Designing a nanobody against a YggL family protein

The site on this YggL family protein from Cupriavidus poses a mixed chemical problem. A glycine-rich stretch offers mostly backbone, with few side chains to grip. Around it lie aromatic and aliphatic groups that suit nonpolar partners, alongside polar and charged groups that are costly to strip of water. All structures and binding effects described here are predicted by computation, and none has been measured.

Target sequence: MKGAKRYNCRQRKKLRVGEFQEMGFEFSAELASDALALDRDDLIDSFLDEAVEANALLMGGGINDGVLAGFIISGALRGSVTPEQRQAVEQWLQASSIYENVQVRPLRDAWHGWS

Starting nanobody: QVQLQESGGGLVQPGGSLRLSCAASGLVGIISMVGWFRQAPGKEREFVAMIQIFFPGTDYADSVKGRFTISRDNGKNTVYLQMDSLKPEDTAVYYCAASVWFSGNGRDPDDYDSWGQGTQVTVSS

A model of the two together, with the target as the first chain:
Amino acid sequence: MKGAKRYNCRQRKKLRVGEFQEMGFEFSAELASDALALDRDDLIDSFLDEAVEANALLMGGGINDGVLAGFIISGALRGSVTPEQRQAVEQWLQASSIYENVQVRPLRDAWHGWS
Amino acid sequence: QVQLQESGGGLVQPGGSLRLSCAASGLVGIISMVGWFRQAPGKEREFVAMIQIFFPGTDYADSVKGRFTISRDNGKNTVYLQMDSLKPEDTAVYYCAASVWFSGNGRDPDDYDSWGQGTQVTVSS
């Protein structure tokens, strides 16, 4: 199972644990020009493993037109993202040679809207 | 969990217009794309249109290009399908669907995690 179906299954199983009462955050980062040829599935897996799930977080989003973007929530049942977890994701992206122009937005309610 | 509710279906004459709505509730912040699909009796569910949430971009089936417009109102967590110049072959149950992940063109119904219950559109002279 590859592509969108693979990632939907991975994230969907975790997200179906129950209702979330949570703060999360929106983010984006551009792929560096020499990273555009890299396998998108491998880039996504590394980000999910090392920046998102390693910090007890989950996300929805993807990579499109050279941009990684999405919304990150707590992996804890009914938990909220902490400022420290948000900072950890931002620092991981900023330290990477693969991503540039990192933008991490303020915490907001994951249940009340698209920005 | 994400819940989707379609509305706006009905009976319309050929050449007429309808606007379908897909209202999203629950954990809507992680929705990455919303699509519209349709299914006529005895046929497979087919792609109609898709809008991305975290990226600019829309996509349309060739059969509806120029006649249908997908849009969204972020303040209401609602995606719209404006259907103009309707034809009898547009008659179907229309479903909205959402996915937390975008990594393709969004045309495959298997890529969507959540589905509405559908709204009937009937185009009849």
């Amino acid at each position: 199972m590859k592509g969108a179906k693979r990632y939907n299954c991975r994230q969907r199983k975790k997200l179906r644990v129950g209702e979330f009462q949570e703060m999360g955050f929106e983010f984006s980062a551009e792929l560096a020009s020499d990273a555009l040829a890299l396998d998108r599935d491998d880039l996504i897996d590394s980000f999910l493993d090392e920046a998102v799930e390693a910090n007890a977080l989950l996300m929805g989003g993807g990579i499109n037109d050279g941009v990684l973007a999405g919304f990150i929530i707590s992996g804890a049942l009914r938990g909220s993202v902490t400022p420290e977890q948000r900072q950890a994701v931002e620092q991981w992206l900023q330290a990477s040679s693969i991503y540039e122009n990192v933008q991490v937005r303020p915490l907001r309610d994951a249940w009340h809207g698209w920005s | 969990q994400v819940q989707l509710q379609e509305s706006g279906g009905g009976l319309v004459q050929p050449g007429g217009s309808l606007r379908l709505s897909c209202a999203a509730s629950g954990l809507v912040g992680i929705i990455s794309m919303v699509g519209w699909f349709r299914q006529a009796p005895g046929k497979e569910r087919e792609f109609v249109a898709m809008i991305q949430i975290f990226f600019p971009g829309t996509d349309y089936a060739d059969s509806v290009k120029g006649r249908f417009t997908i849009s969204r109102d972020n303040g209401k967590n609602t995606v719209y399908l404006q259907m103009d110049s309707l034809k009898p072959e547009d008659t179907a149950v229309y479903y909205c669907a959402a996915s937390v992940w975008f990594s393709g063109n969004g045309r495959d119904p298997d890529d969507y995690d959540s589905w509405g219950q559908g709204t009937q559109v009937t185009v009849s002279s």

Residues are numbered sequentially along each chain, not by an antibody scheme. Of the binder's three loops, CDR1 starts out against target F71, I73 and W114, CDR2 lies along target G61 to N64, and CDR3 pairs with the backbone of target G61 and reaches the target's N-terminal segment. Every change is in the binder, and each variant is compared with the parent sequence, the best design so far.

Variant 1. L27→R, G29→Y and I31→T, all in CDR1, are expected to reduce affinity sharply. Binder R27 leaves target A110 and W111 for I73 and the backbone of A76. Binder Y29 covers the vacated surface and hydrogen bonds to target E22, but loses glycine's backbone bond to A110. Binder T31 still meets target W114, with less nonpolar surface to offer. The new contacts apparently do not repay the rearrangement, though no single change can be blamed.

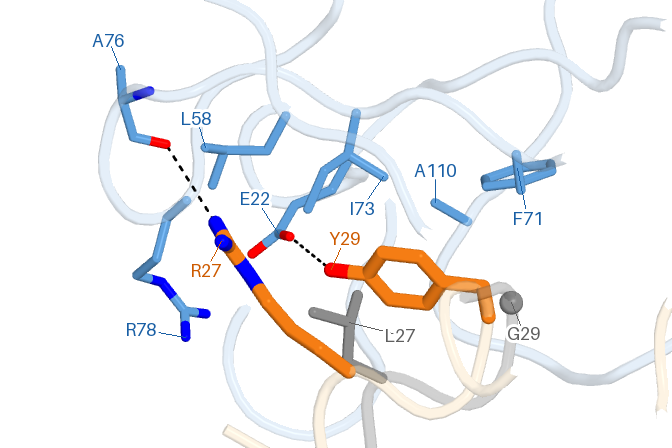
L27→R and G29→Y near target E22, I73 and A110, with old side chains gray, new ones orange and target residues blue. The close-ups each come from a single predicted structure, whose polar contacts are dashed; the text goes by what most predictions agree on, which may be fewer bonds.

Variant 2. The CDR3 changes S103→F, D110→W and D113→H are computed to be unfavorable. Binder S103 gives up a hydrogen bond to the backbone of target A4, D110 a salt bridge with target K5, and D113 contact with target N8 and R12. In return, the phenylalanine only grazes target D41, and the other rings find no lasting partner.

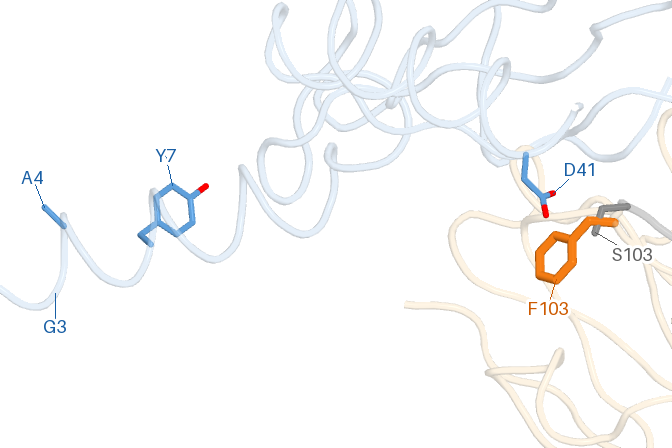
S103→F beside target G3, A4, Y7 and D41.

Variant 3. I30→L in CDR1 leaves computed binding about level. Leucine rests against target F71 and I73 as isoleucine does, suggesting that this nonpolar patch accepts either shape. The starting design remains the parent sequence.

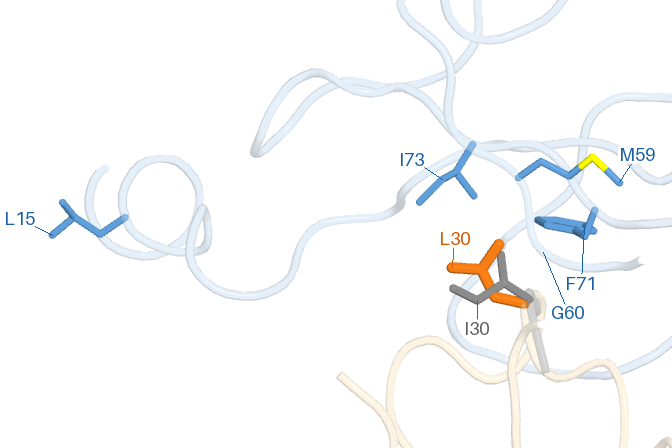
I30→L among target M59, G60, F71 and I73.

Variant 4. With S32→R in CDR1 and D110→Y and D111→L in CDR3, computed binding goes down steeply. In the parent sequence, binder S32 sits against target G61, and the two aspartates engage target A4, K5 and N8. The variant cannot be placed reliably, so crowding by arginine and loss of polar contacts are only possible explanations.

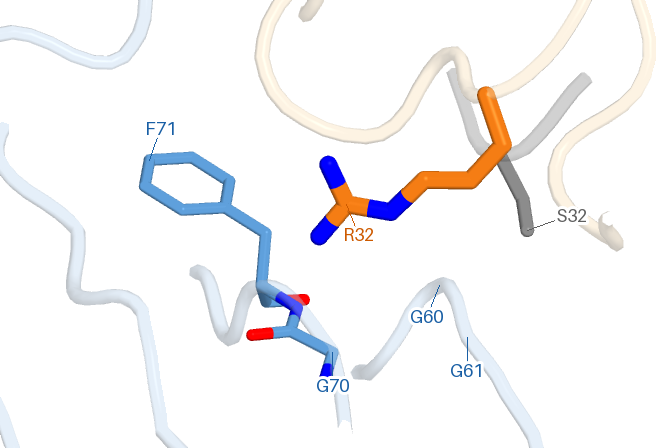
S32→R near target G60, G61, G70 and F71.

Variant 5. F54→A and F55→Y in CDR2, with V100→S in CDR3, score far below the parent sequence. The original rings cover target G61 to N64, V67 and A69 to F71, while binder V100 bonds to the backbone of target G61. Flat rings can lie close against glycines, so removing one could be costly, but no dependable model of this complex emerges to support the idea.

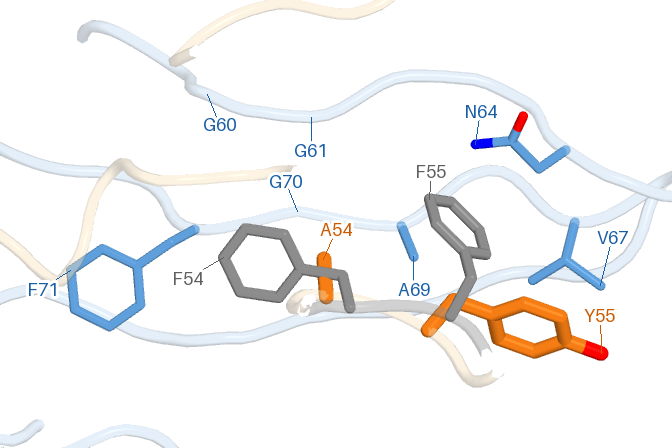
F54→A and F55→Y with target G61, N64, V67, A69 and F71.

Variant 6. I30→L in CDR1, I53→R in CDR2 and F102→Y in CDR3 are expected to enhance affinity. Binder L30 keeps target F71 and I73 and adds M59 and G60. Binder R53 stays on target W114, despite the nearby positive charge of target R108. Binder Y102 preserves the backbone bond to target G61 and contact with N64. Since I30→L alone is neutral, the gain probably involves the other changes or the combination. All three enter the parent sequence.

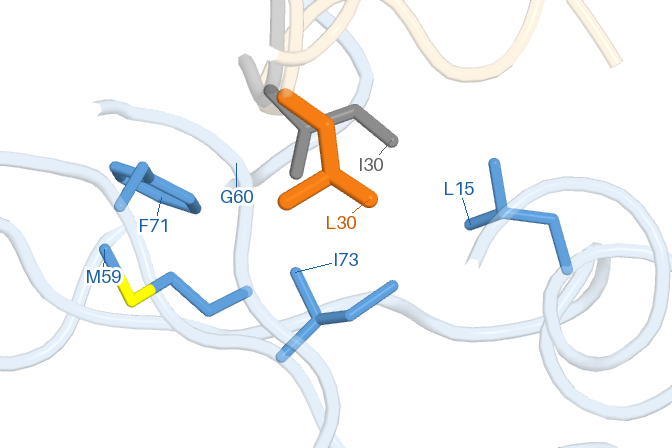
I30→L with target L15, M59, G60, F71 and I73.

Variant 7. D110→S in CDR3 is computed to be unfavorable. The aspartate only brushes target K5 in this parent sequence, and serine has no persistent contact. Binder S99 also loses its hydrogen bond to target N8. Opposite charges attract without close packing, which may explain why so loose a contact matters.

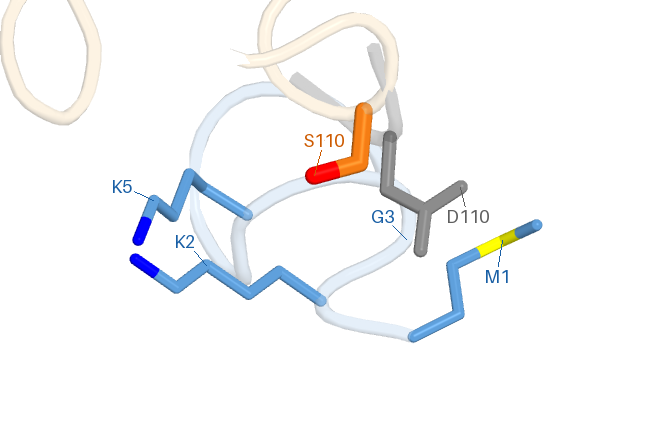
D110→S near target M1, K2, G3 and K5.

Variant 8. Combining S32→F in CDR1 with S103→F and D110→Q in CDR3 sends computed binding far down. Binder F32 still meets target G61 and F103 still meets target A4, but Q110 loses touch with target K5. Binder L30 also comes away from target M59 and G60, perhaps because the ring at 32 displaces CDR1. A new salt bridge between binder R53 and target E26 does not rescue the variant.

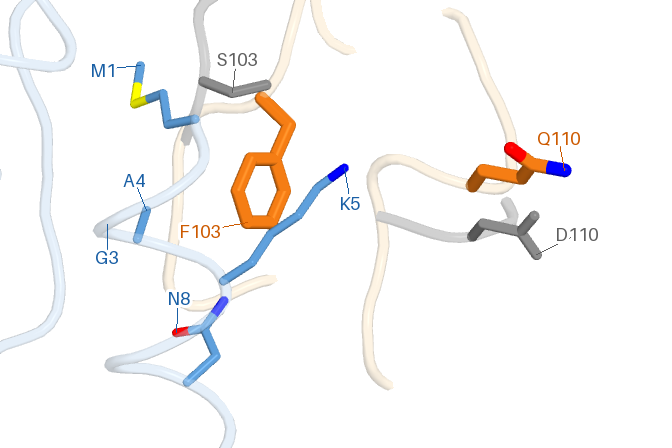
S103→F and D110→Q beside target G3, A4, K5 and N8.

Variant 9. I31→A in CDR1, with W101→E and D111→V in CDR3, is expected to reduce affinity greatly. In the parent sequence, binder I31 touches target W114, W101 lies among target Y7, I44 and M59, and D111 hydrogen bonds to target K5 and N8. Putting a carboxylate in tryptophan's largely nonpolar surroundings is a plausible cause, although the variant's position is too uncertain to read new contacts.

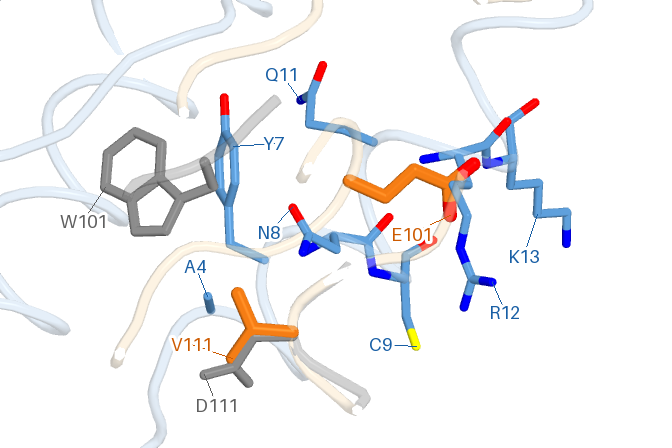
W101→E and D111→V, laid onto the parent sequence's pose, near target A4, Y7 and N8.

Variant 10. With G104→D in CDR3, computed binding goes up. Glycine has no regular partner, whereas aspartate forms a salt bridge with target R40 and a hydrogen bond to the backbone of target M1. Nearby, binder W101 gains target L48, and binder Y102 gains contact with target I63 and a hydrogen bond to N64. Some contacts lapse, including the backbone bond from binder W101 to target N8, but the charge pair plausibly anchors the loop. D104 is carried forward.

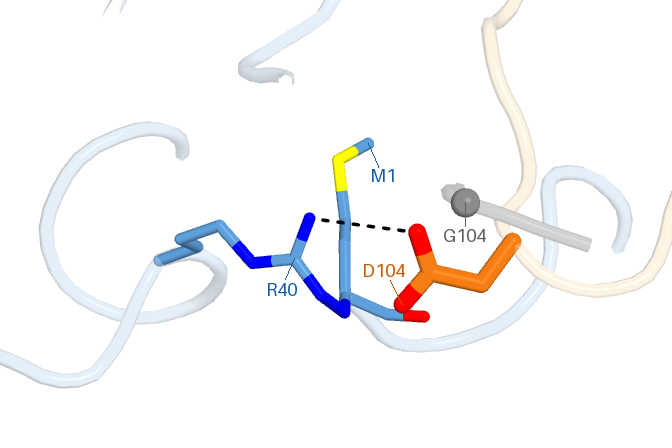
G104→D with target M1 and R40.

Variant 11. G26→A in CDR1, R53→K in CDR2 and D113→F in CDR3 score about even with the parent sequence. Binder A26 and F113 turn marginal contacts into packing, the former on target V17 and W111, the latter on target N8, R12 and L15. Binder K53 stays against target W114 but lacks arginine's hydrogen bond to its backbone. Gains and losses may cancel, and none of these changes is kept.

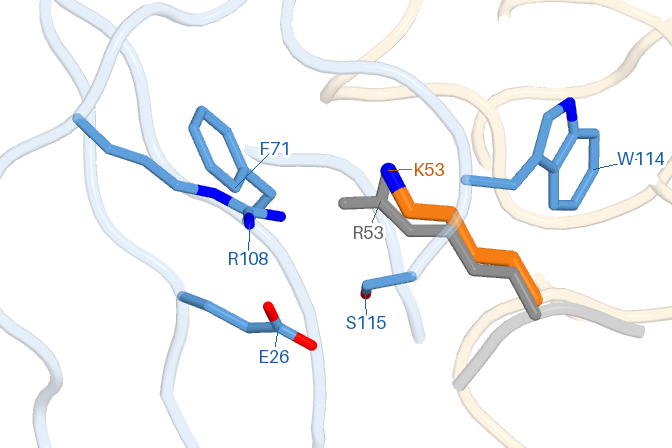
R53→K near target E26, R108 and W114.

Variant 12. F54→D in CDR2 is expected to reduce affinity. Phenylalanine spans target E26, G61, G70 and F71, while aspartate reaches only target A69. Binder L30 also loses target F71. The likely cost is lost nonpolar cover, perhaps compounded by bringing a negative charge near target E26.

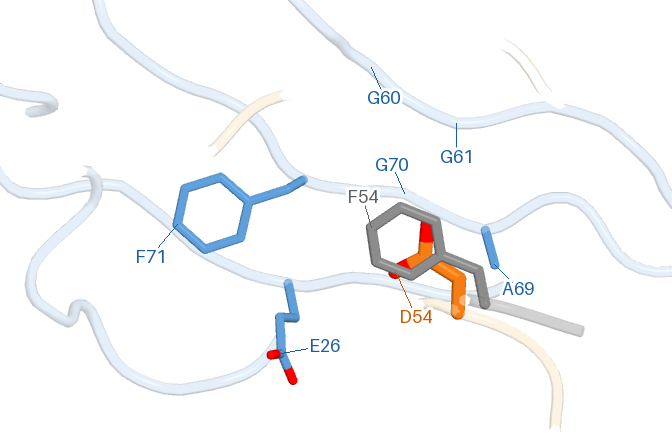
F54→D among target E26, G61, A69, G70 and F71.

Variant 13. L30→W and S32→R in CDR1, with F55→M in CDR2, are computed to be strongly unfavorable. Beforehand, binder L30 fits against target M59, F71 and I73, S32 skims target G61, and F55 covers target G62 to N64, V67 and A69. As with the earlier variant carrying S32→R, no trustworthy arrangement is found. That casts suspicion on the arginine without isolating it.

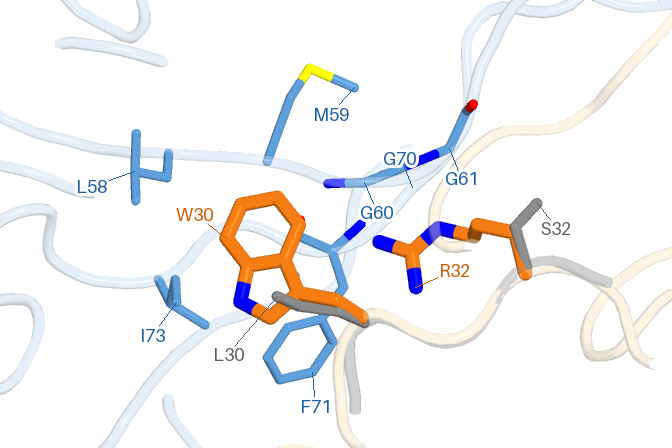
L30→W and S32→R, laid onto the parent sequence's pose, near target M59, G61, F71 and I73.

Variant 14. Y102→I in CDR3 scores below the parent sequence. The backbone bond to target G61 survives, but packing on target I63 and N64 and the hydrogen bond to N64 disappear. This suggests that the tyrosine side chain contributes something a shorter, branched group cannot supply.

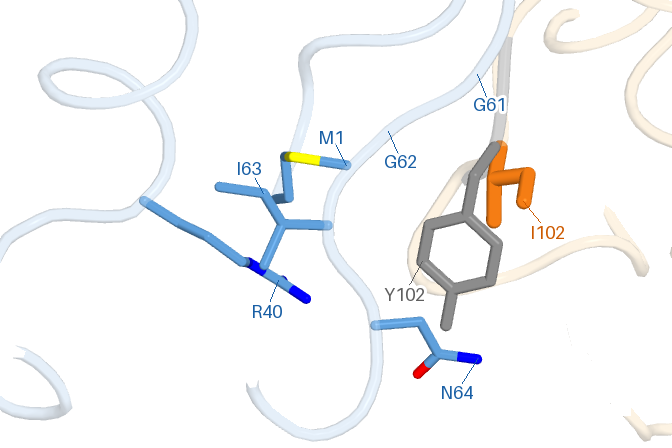
Y102→I beside target G61, G62, I63 and N64.

Variant 15. After V28→I in CDR1 and Y102→F and D104→R in CDR3, computed binding goes down. Binder I28 trades a backbone bond to target A110 for packing on W111, and binder F102 loses target I63 and the hydrogen bond to N64. Binder R104 bonds to target N64 instead of M1 and R40, and the nanobody shifts on the target. Charge reversal near target R40 is a likely contributor.

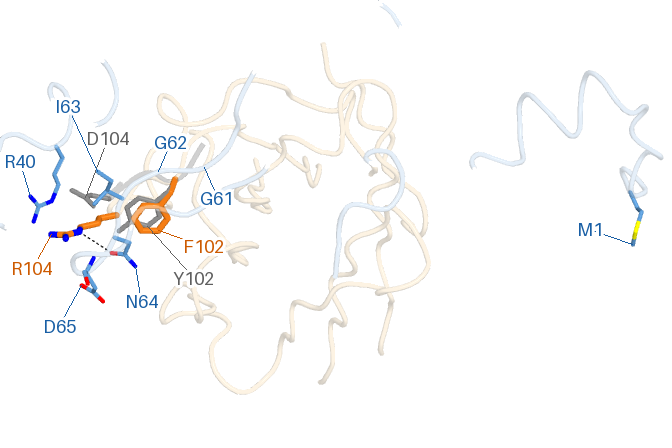
Y102→F and D104→R with target M1, R40, I63 and N64.

Variant 16. L30→F in CDR1, with V100→D and W101→F in CDR3, is expected to reduce affinity substantially. Binder F30 adds target L58 and G60, and binder D100 retains the backbone bond to target G61. The smaller ring at binder 101 gains target C9 but loses A4, Y7 and L48. That lost reach, or the cost of taking the new aspartate out of water, could account for the result.

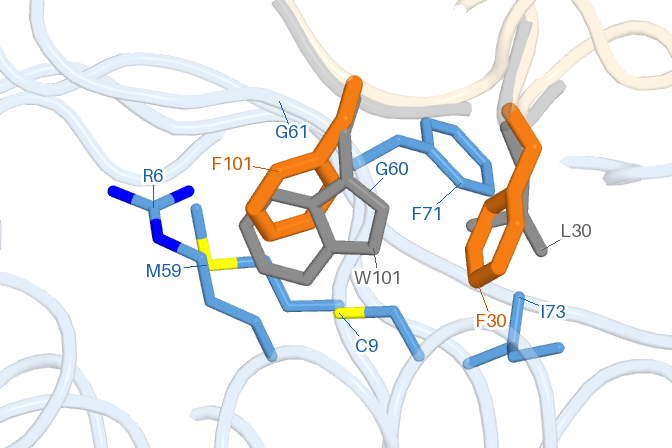
W101→F and L30→F near target C9, M59, G60, F71 and I73.

Variant 17. Y102→T, S103→I and D111→L in CDR3 are computed to be unfavorable. Binder T102 keeps the backbone bond to target G61 but loses I63 and N64, echoing Y102→I. The other two positions lose their contact with target G3, and a salt bridge between binder D110 and target K5 also goes. The penalty may be shared among these losses.

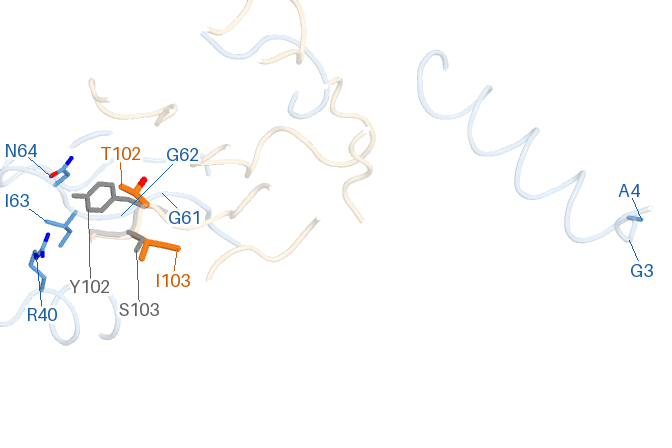
Y102→T and S103→I beside target G3, G61, I63 and N64.

Variant 18. V28→T and G29→P in CDR1, with G106→P in CDR3, score above the parent sequence. Binder 28 and 29 lose their backbone bonds to target A110, and T28 only skims target W111. However, binder P29 nestles among target F71, I73, A110 and W111, while binder L30 exchanges target F71 for L58 and G60. Binder P106 has no consistent contact. Proline packs well against aromatic rings and restricts loop motion, and either effect could help. All three changes are kept.

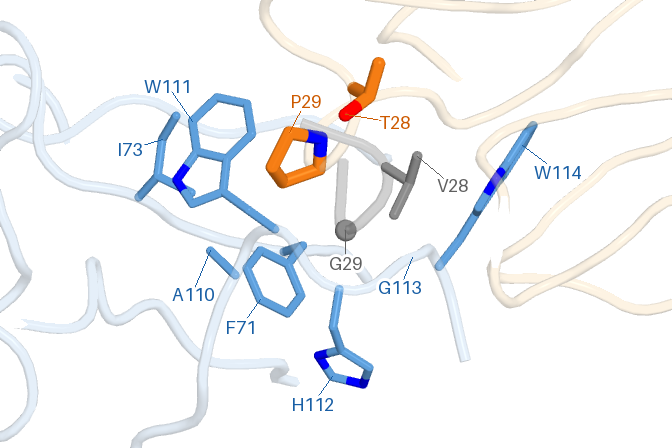
G29→P and V28→T near target F71, I73, A110 and W111.

The best design overall is variant 18, which carries V28→T, G29→P, I30→L, I53→R, F102→Y, G104→D and G106→P. It scores far above the starting design, and its interface is predicted with confidence.

Final sequence: QVQLQESGGGLVQPGGSLRLSCAASGLTPLISMVGWFRQAPGKEREFVAMIQRFFPGTDYADSVKGRFTISRDNGKNTVYLQMDSLKPEDTAVYYCAASVWYSDNPRDPDDYDSWGQGTQVTVSS

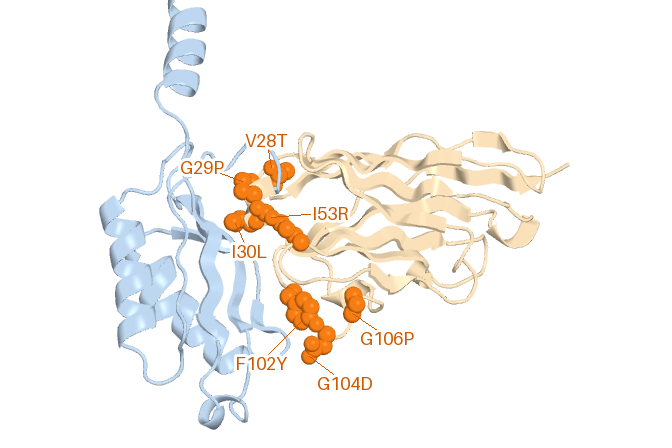
The final complex, with the target pale blue, the binder pale orange and side chains that differ from the start as orange spheres.

The predictions favor a binder that pairs with the target's exposed backbone and surrounds it with aromatic side chains. Binder V100 and Y102 make backbone bonds to target G61, F54 and F55 cover the adjacent strands, and W101 reaches target I44, L48 and M59. Single changes give the clearest support to phenylalanine at binder 54, tyrosine at 102, and an aspartate at 104 facing target R40. The case for binder F55 and W101 rests on their contacts and on combined changes.

In CDR1, the predictions favor compact nonpolar residues, with P29 and L30 on the patch around target I73. Target W114 is enclosed by binder I31, V34 and R53 together with framework N77 and V79, a mostly nonpolar setting with hydrogen bonds from the arginine and asparagine.

The predictions disfavor trading the binder's rings at 54 and 102 for acidic or short branched side chains, and removing the charge at binder 110, even though that residue is not among the final contacts. Bulky residues at binder 32 or 103, nonpolar ones at 111 and a positive charge at 104 also look best avoided, though each is seen only alongside other changes.